A phenylalanine sits on a β-strand of our target, in a site where strands meet a helix. The target is a DUF600 domain-containing protein from Pseudomonadota, and the binder is a 126-residue nanobody.

Target sequence: MTPEIEALYPEIGQELLNALPSDFRQAWATAELLDDVSGTEVFYQTQQNEYFHIYDGLDDLDDLIFNLREQFKSLKQDVWSTITVWLNEEGRFSIDFGYEDVSDLGTAGARRKDWIKKNIGEHAKINYE

Starting nanobody: QVQLQESGGGLVQAGGSLRLSCAASGNISSIITMGWYRQAPGKERELVASIFTFGLKFYADSVKGRFTISRDNAKNTVYLQMNSLKPEDTAVYYCAAIRPVRRGNTVTLGEDPDYWGQGTQVTVSS

Co-folded model of the target and the binder:
Amino acid sequence: MTPEIEALYPEIGQELLNALPSDFRQAWATAELLDDVSGTEVFYQTQQNEYFHIYDGLDDLDDLIFNLREQFKSLKQDVWSTITVWLNEEGRFSIDFGYEDVSDLGTAGARRKDWIKKNIGEHAKINYE
Amino acid sequence: QVQLQESGGGLVQAGGSLRLSCAASGNISSIITMGWYRQAPGKERELVASIFTFGLKFYADSVKGRFTISRDNAKNTVYLQMNSLKPEDTAVYYCAAIRPVRRGNTVTLGEDPDYWGQGTQVTVSS
């Protein structure tokens, strides 16, 4: 990893945390990227084990994720198409990169459902606003 | 290459307070977490408190309500305010820092700190 890429990880963590309530237990930011940045979404779990979804107001986080991918492209390294950022209340942090084809917008709903099943759980009750 | 410089240790009476400081320098842009560990004679080093660069804090149960971790981003300095000190808090206190580690398609925090300070002695007399 280069210094430029490594410096973006804490900035992404900061912007994810900025979107969360103070009582969160864990949270995810996920995005699918093509030539242009696609929408970034956030999911979080509260201390009451309720799950919530955020879609709006994530411009700064979306910009950081886009910039991270531009850094990978400039190095002719792995050009990922999906990203999942995870953060919990105990200070654990991870980023997972994926390479699946996200160009078919007609299947975006199915991909989102599969992402939720993999990362949160098939039977999670998510409060969409 | 990150350098961590602790200060503020010393001798204090039980019930007293001390404030530890840890200044980070060098290639610090990749550091996600800084924190304080302590080691009493004959015991393993244990995490006392940690703080993410983005402000999330963690405290060991034995110090909750008595110790406060904080960060001055402009100075790249982390503080540990230790109040209501007990003889059991006697230990060498180490500043530590953790950076991200990439393995395959995943980036995580390391399990162990990547960088350590030299340690500062805190002694609490009864």

That phenylalanine is F93. In the starting model, the nanobody's CDR3 runs alongside it, pairing backbones with the target's F93, I95 and F97. CDR1 meets the helix at E6 and P10, while CDR2 covers a patch around L17, F24 and L87.

Each mutant changes one nanobody residue and is compared with the parent sequence, meaning the best design so far. Numbering is sequential along each chain and follows no antibody scheme. All structures and outcomes here come from computation, and none from experiment.

## Mutant 1: L109D

Q: L109 in CDR3 lies against the target's F93 and pairs with its backbone. Is L109D bad news for binding?

A: Neither good nor bad, the prediction says. Aspartate still touches F93, hydrogen-bonds to its backbone and adds a salt bridge to the target's R92. That may offset the loss of a greasy side chain.

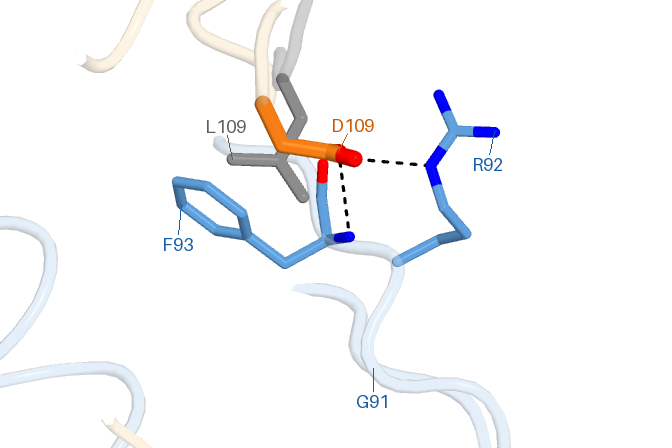
L109D beside the target's G91, R92 and F93, with the old side chain gray, the new one orange and target residues blue. Here and below, any dashes link polar atoms that lie close in one sampled model; the text follows the consensus of the predictions, so the two can differ.

## Mutant 2: R99H

Q: R99 in CDR3 only grazes the target's E6. Will R99H bind worse?

A: Yes, it is predicted to. Histidine makes no steady contact with the target. Shorter and mostly uncharged, it probably loses arginine's attraction to the glutamate.

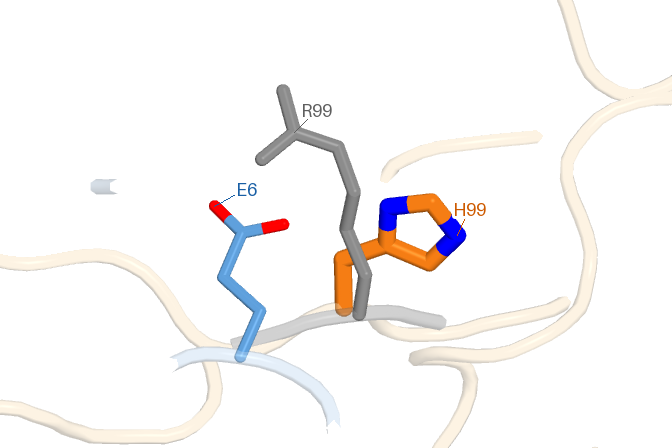
R99H with the target's E6.

## Mutant 3: N105V

Q: N105 in CDR3 pairs backbones with the target's F97 and touches both F97 and Y99. Before I order N105V, does it hurt binding?

A: No, the computed effect is essentially neutral. Valine loses Y99 but keeps the F97 contact and backbone bond, suggesting that the main chain matters most here.

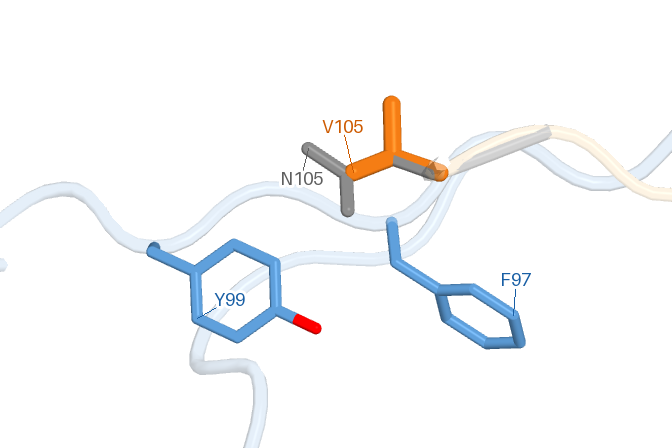
N105V near the target's F97 and Y99.

## Mutant 4: T33S

Q: T33 in CDR1 has no steady contact with the target. Is T33S bad news?

A: No, predicted binding hardly moves. Serine makes no steady contact either. Elsewhere, the nanobody's F52 gains a contact with the target's F93 while L109 loses its hold there, with no clear net effect.

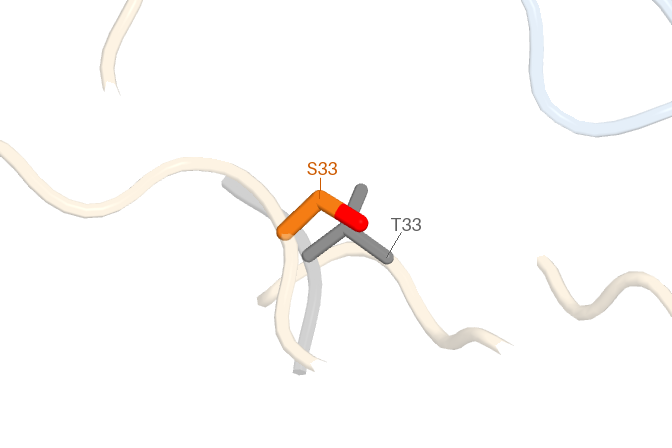
T33S, with no target residue close enough to draw.

## Mutant 5: F52K

Q: F52 in CDR2 rests on the target's G91. Will F52K bind worse?

A: No, about equally in the model. Lysine keeps the contact and hydrogen-bonds to the G91 backbone, and the nanobody's L56 now reaches G91 too. An aromatic ring seems dispensable here.

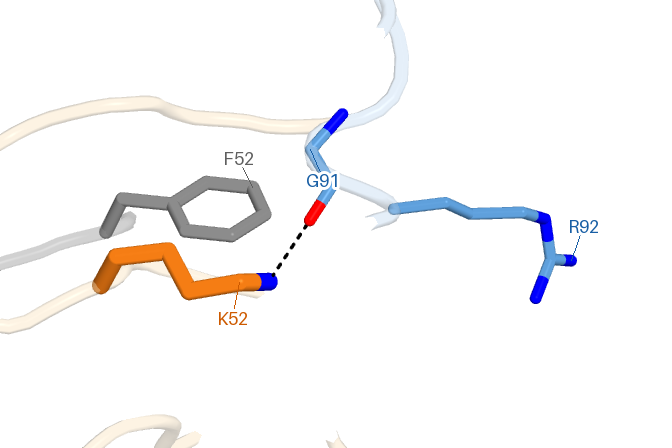
F52K beside the target's G91 and R92.

## Mutant 6: L109Y

Q: Back to L109, which lies along the target's F93. Would L109Y hurt?

A: Yes, predicted binding suffers. Tyrosine keeps the F93 contact and backbone bond and reaches the target's Y9, while the nanobody's F52 and V107 pick up F93 and M1, respectively. These gains don't explain the drop, though the large ring may fit awkwardly between strand and helix.

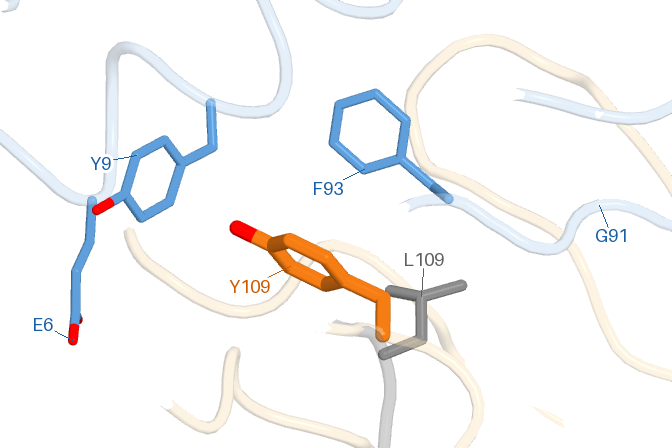
L109Y among the target's E6, Y9, G91 and F93.

## Mutant 7: S29R

Q: S29 in CDR1 brushes the target's A7 and P10. Is S29R bad news?

A: It is predicted to be neither good nor bad. Arginine skims the same residues, plus E6, without forming a salt bridge. The position may be too peripheral for charge to count.

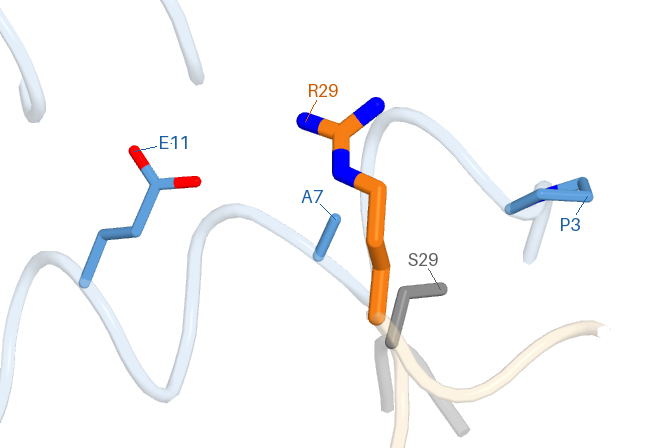
S29R near the target's P3, A7 and E11.

## Mutant 8: L109A

Q: L109 meets the target's F93 through both packing and backbone pairing. Will L109A bind worse?

A: No, we expect about equal binding. Alanine preserves both interactions, although neighboring T108 loses touch with the target's S94. Leucine's extra carbons appear to add little.

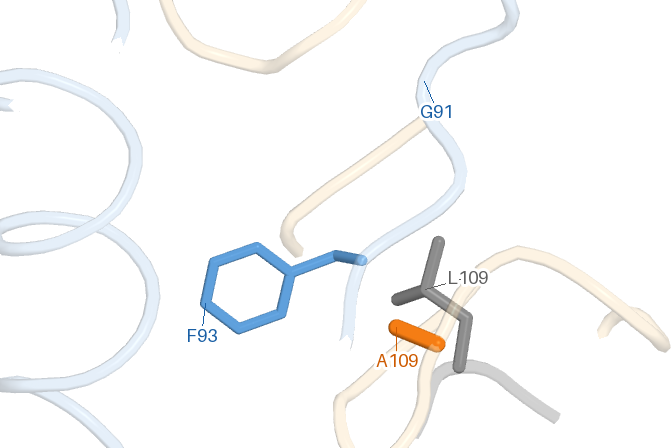
L109A beside the target's G91 and F93.

## Mutant 9: S30I

Q: S30 in CDR1 sits against the target's E6. Before S30I goes on the order sheet, does it hurt?

A: No, it computes as essentially neutral. Isoleucine touches the same glutamate, which presumably offers little to a larger hydrophobic group.

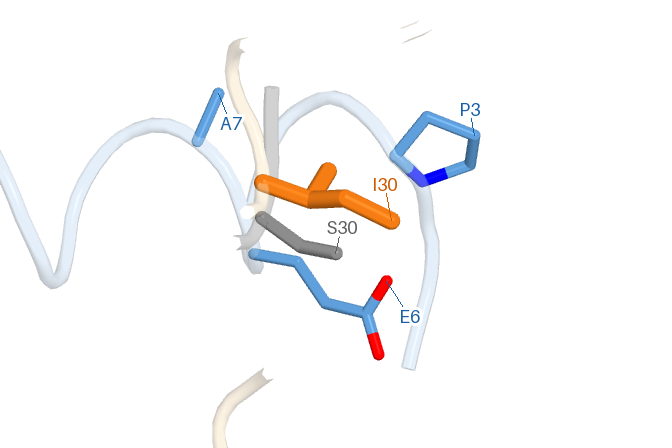
S30I near the target's P3, E6 and A7.

## Mutant 10: R102Q

Q: R102 in CDR3 leans on the target's M1. Is R102Q bad news?

A: No, the prediction is about the same. Glutamine also leans on M1, so the positive charge seems unnecessary.

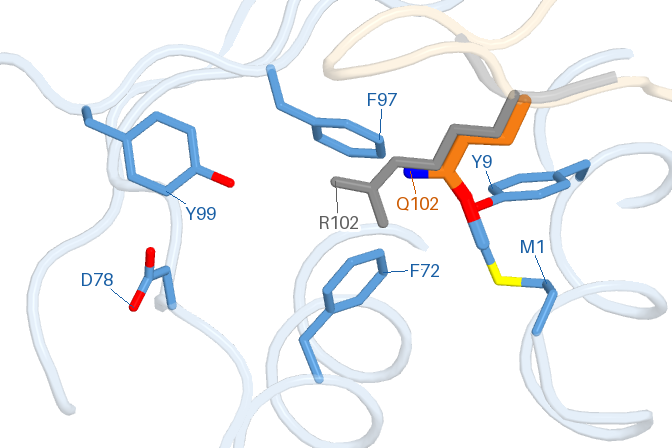
R102Q with target residues including M1, Y9, F97 and Y99.

## Mutant 11: F52L

Q: The ring of F52 in CDR2 covers the target's G91. Will F52L bind worse?

A: No, it is predicted to bind better, and it becomes the parent sequence. Leucine still covers G91, and the nanobody's T108 loses its contact with the target's S94, so the contacts don't explain the gain. A compact hydrophobic side chain may simply fit this turn better than phenylalanine or lysine.

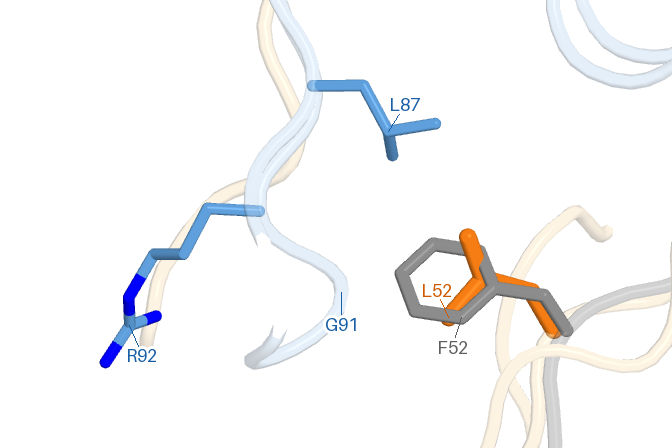
F52L beside the target's L87, G91 and R92.

## Mutant 12: V107S

Q: V107 in CDR3 nestles against the target's Y9 and pairs backbones with I95. Does V107S hurt?

A: Yes, modelled binding suffers. Serine has no steady contact, and the pose shifts. CDR1 gains contacts with the target's E6, Y9 and G91, but CDR3 loses its backbone bond to F97, its contact with M1 and a salt bridge that R99 makes to E6 in this parent. Valine, hydrophobic and well suited to strands, probably holds the loop in place.

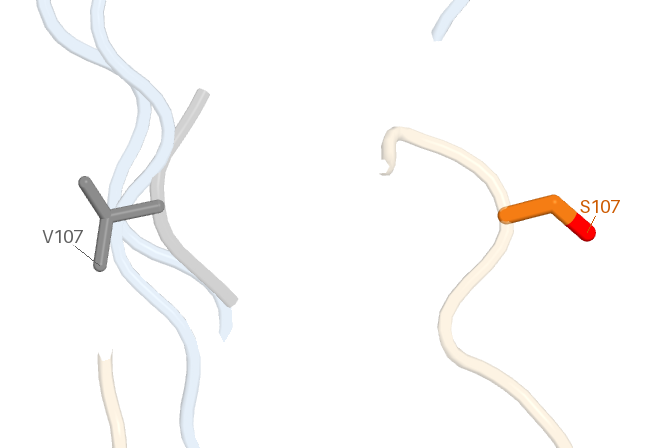
V107S, with the old binder laid onto the new pose and no target residue close enough to draw.

## Mutant 13: R102Y

Q: R102 in CDR3 still rests on the target's M1. Is R102Y bad news?

A: No, the prediction is good news, and this is the new parent sequence. Tyrosine contacts M1 and E6 and hydrogen-bonds to E6 and Y9. The nanobody's R99 loses its E6 salt bridge and P100 leaves Y9, but a rigid ring with a polar tip seems to more than compensate.

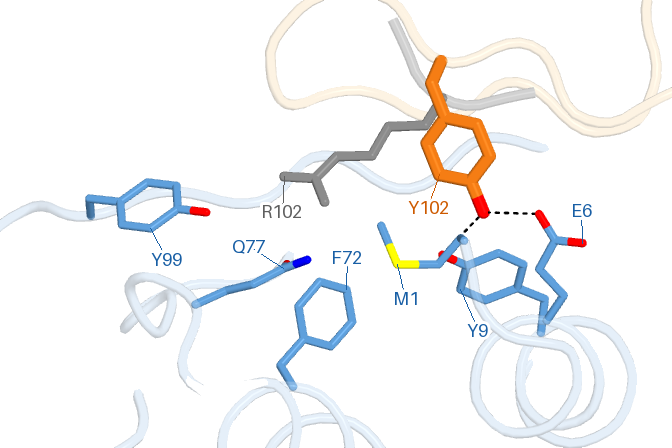
R102Y with target residues including M1, E6 and Y9.

## Mutant 14: F58H

Q: F58 in CDR2 lies against the target's E90. Will F58H bind worse?

A: No, about equally by the calculation. Histidine keeps the contact, so either flat ring appears to serve beside this polar loop.

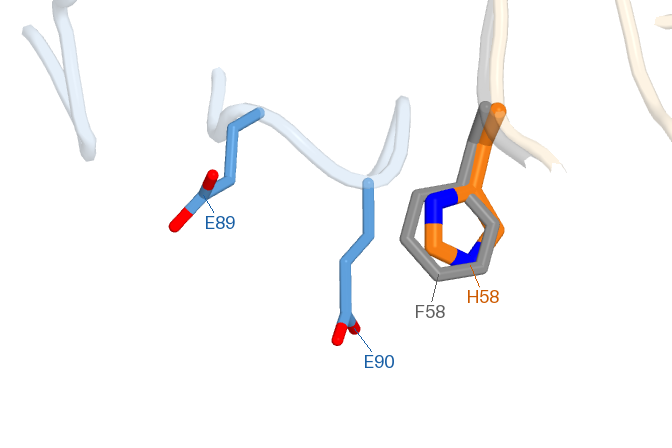
F58H near the target's E89 and E90.

## Mutant 15: F54L

Q: In the parent sequence, F54 in CDR2 touches the target's P10, G13, Q14, L17, L87 and F93. Before I order F54L, does it hurt?

A: Yes, predicted binding suffers badly. Leucine only grazes Q14, and the nanobody's L56 loses the target's F24. A new salt bridge from the nanobody's E111 to the target's R92 is no rescue. Glycine has no side chain, so G13 likely leaves a hollow that a broad ring fills and leucine cannot.

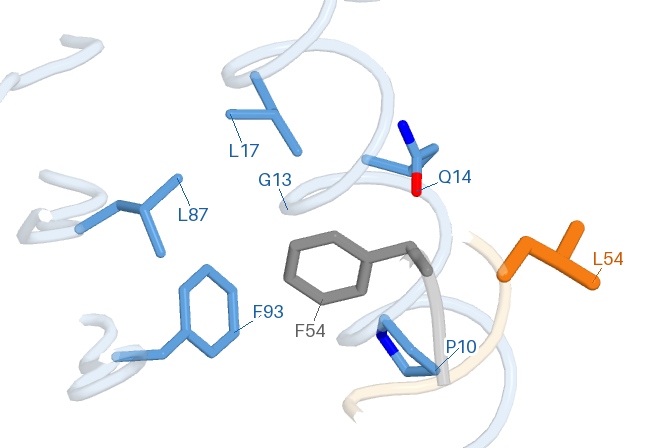
F54L among the target's P10, G13, Q14, L17, L87 and F93.

## Mutant 16: Y102D

Q: Y102 in CDR3 touches the target's M1 and hydrogen-bonds to E6 and Y9. Is Y102D bad news?

A: Yes, bad news in the model. Aspartate loses those hydrogen bonds and hardly reaches M1. The nanobody's F54 and T106 also lose packing with the target's F93 and D96, respectively. Aspartate is probably too short, and its charge is a poor match for E6.

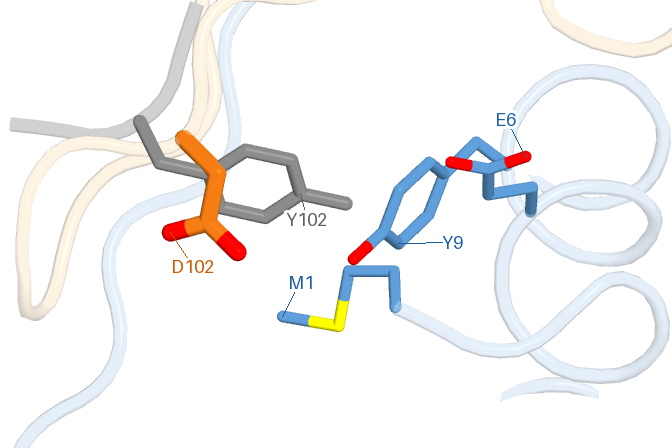
Y102D near the target's M1, E6 and Y9.

## Mutant 17: L109R

Q: L109 in CDR3 now touches the target's Y9, F93 and I95, and still pairs with the F93 backbone. Will L109R bind worse?

A: Yes, far worse is the prediction. Arginine keeps the F93 interactions but loses Y9 and I95 and brings its charge close to the target's R92. The nanobody's F54 also loses F93. Repulsion and bulk are the likely causes, since aspartate and alanine are tolerated in the starting design and tyrosine is not.

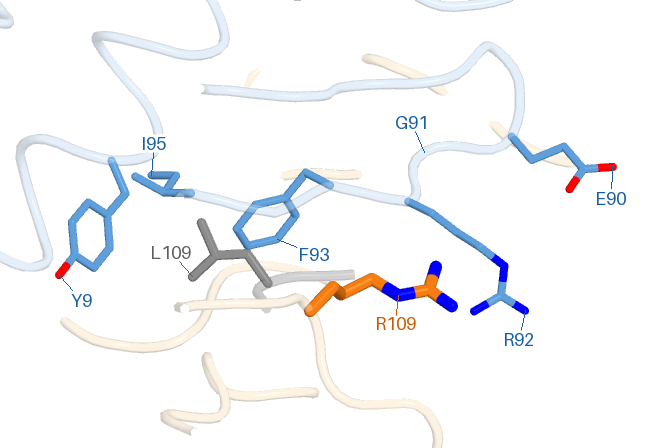
L109R with target residues including Y9, R92, F93 and I95.

## Mutant 18: P100L

Q: P100 in CDR3 now makes only glancing contact with the target's E6. Does P100L hurt?

A: No, it is predicted to help, and it is carried forward. Leucine reaches the target's Y9 and F93, although the nanobody's Y102 lets go of E6. Covering those aromatic rings is plausibly worth more than the lost hydrogen bond.

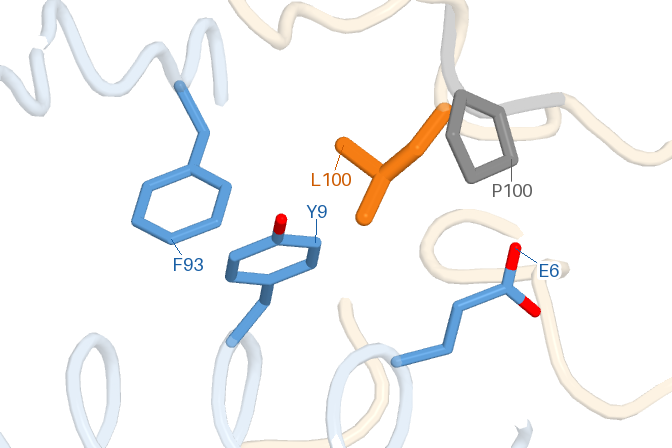
P100L with the target's E6, Y9 and F93.

## What the target wants

The best design combines F52L, R102Y and P100L. It is predicted to bind far better than the starting nanobody, and its interface is modelled with confidence.

Final nanobody: QVQLQESGGGLVQAGGSLRLSCAASGNISSIITMGWYRQAPGKERELVASILTFGLKFYADSVKGRFTISRDNAKNTVYLQMNSLKPEDTAVYYCAAIRLVYRGNTVTLGEDPDYWGQGTQVTVSS

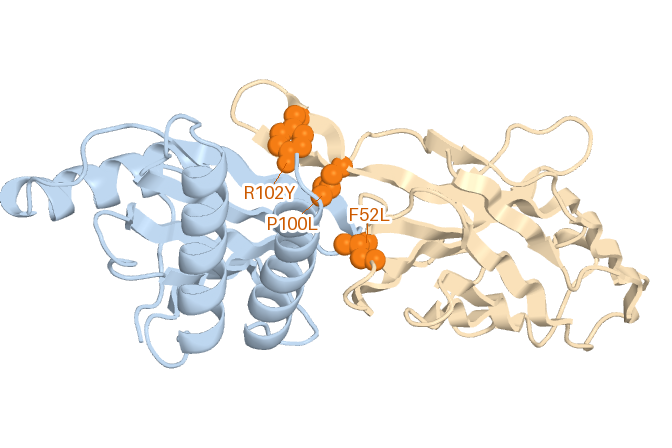
The final complex, with the target pale blue, the binder pale orange and the side chains that differ from the start as orange spheres.

The predictions favor a CDR3 that pairs like an extra strand, with binder positions 105, 107 and 109 bonding to the backbones of the target's F97, I95 and F93. Along it, they favor valine at 107 against the target's Y9 and a small or medium side chain at 109. Leucine at 100 covers the target's Y9 and F93, while tyrosine at 102 rests on M1 and hydrogen-bonds to Y9.

In CDR2, the models favor phenylalanine's broad ring at 54, over the target's G13 and L87, and leucine at 52, against G91. Binder positions 29, 30, 33, 58 and 105 tolerate the substitutions tried.

Above all, the predictions argue against trading the ring at 54 for leucine or placing arginine at 109, beside the target's R92. They also disfavor tyrosine at 109, serine at 107, aspartate at 102 and histidine in place of the binder's R99.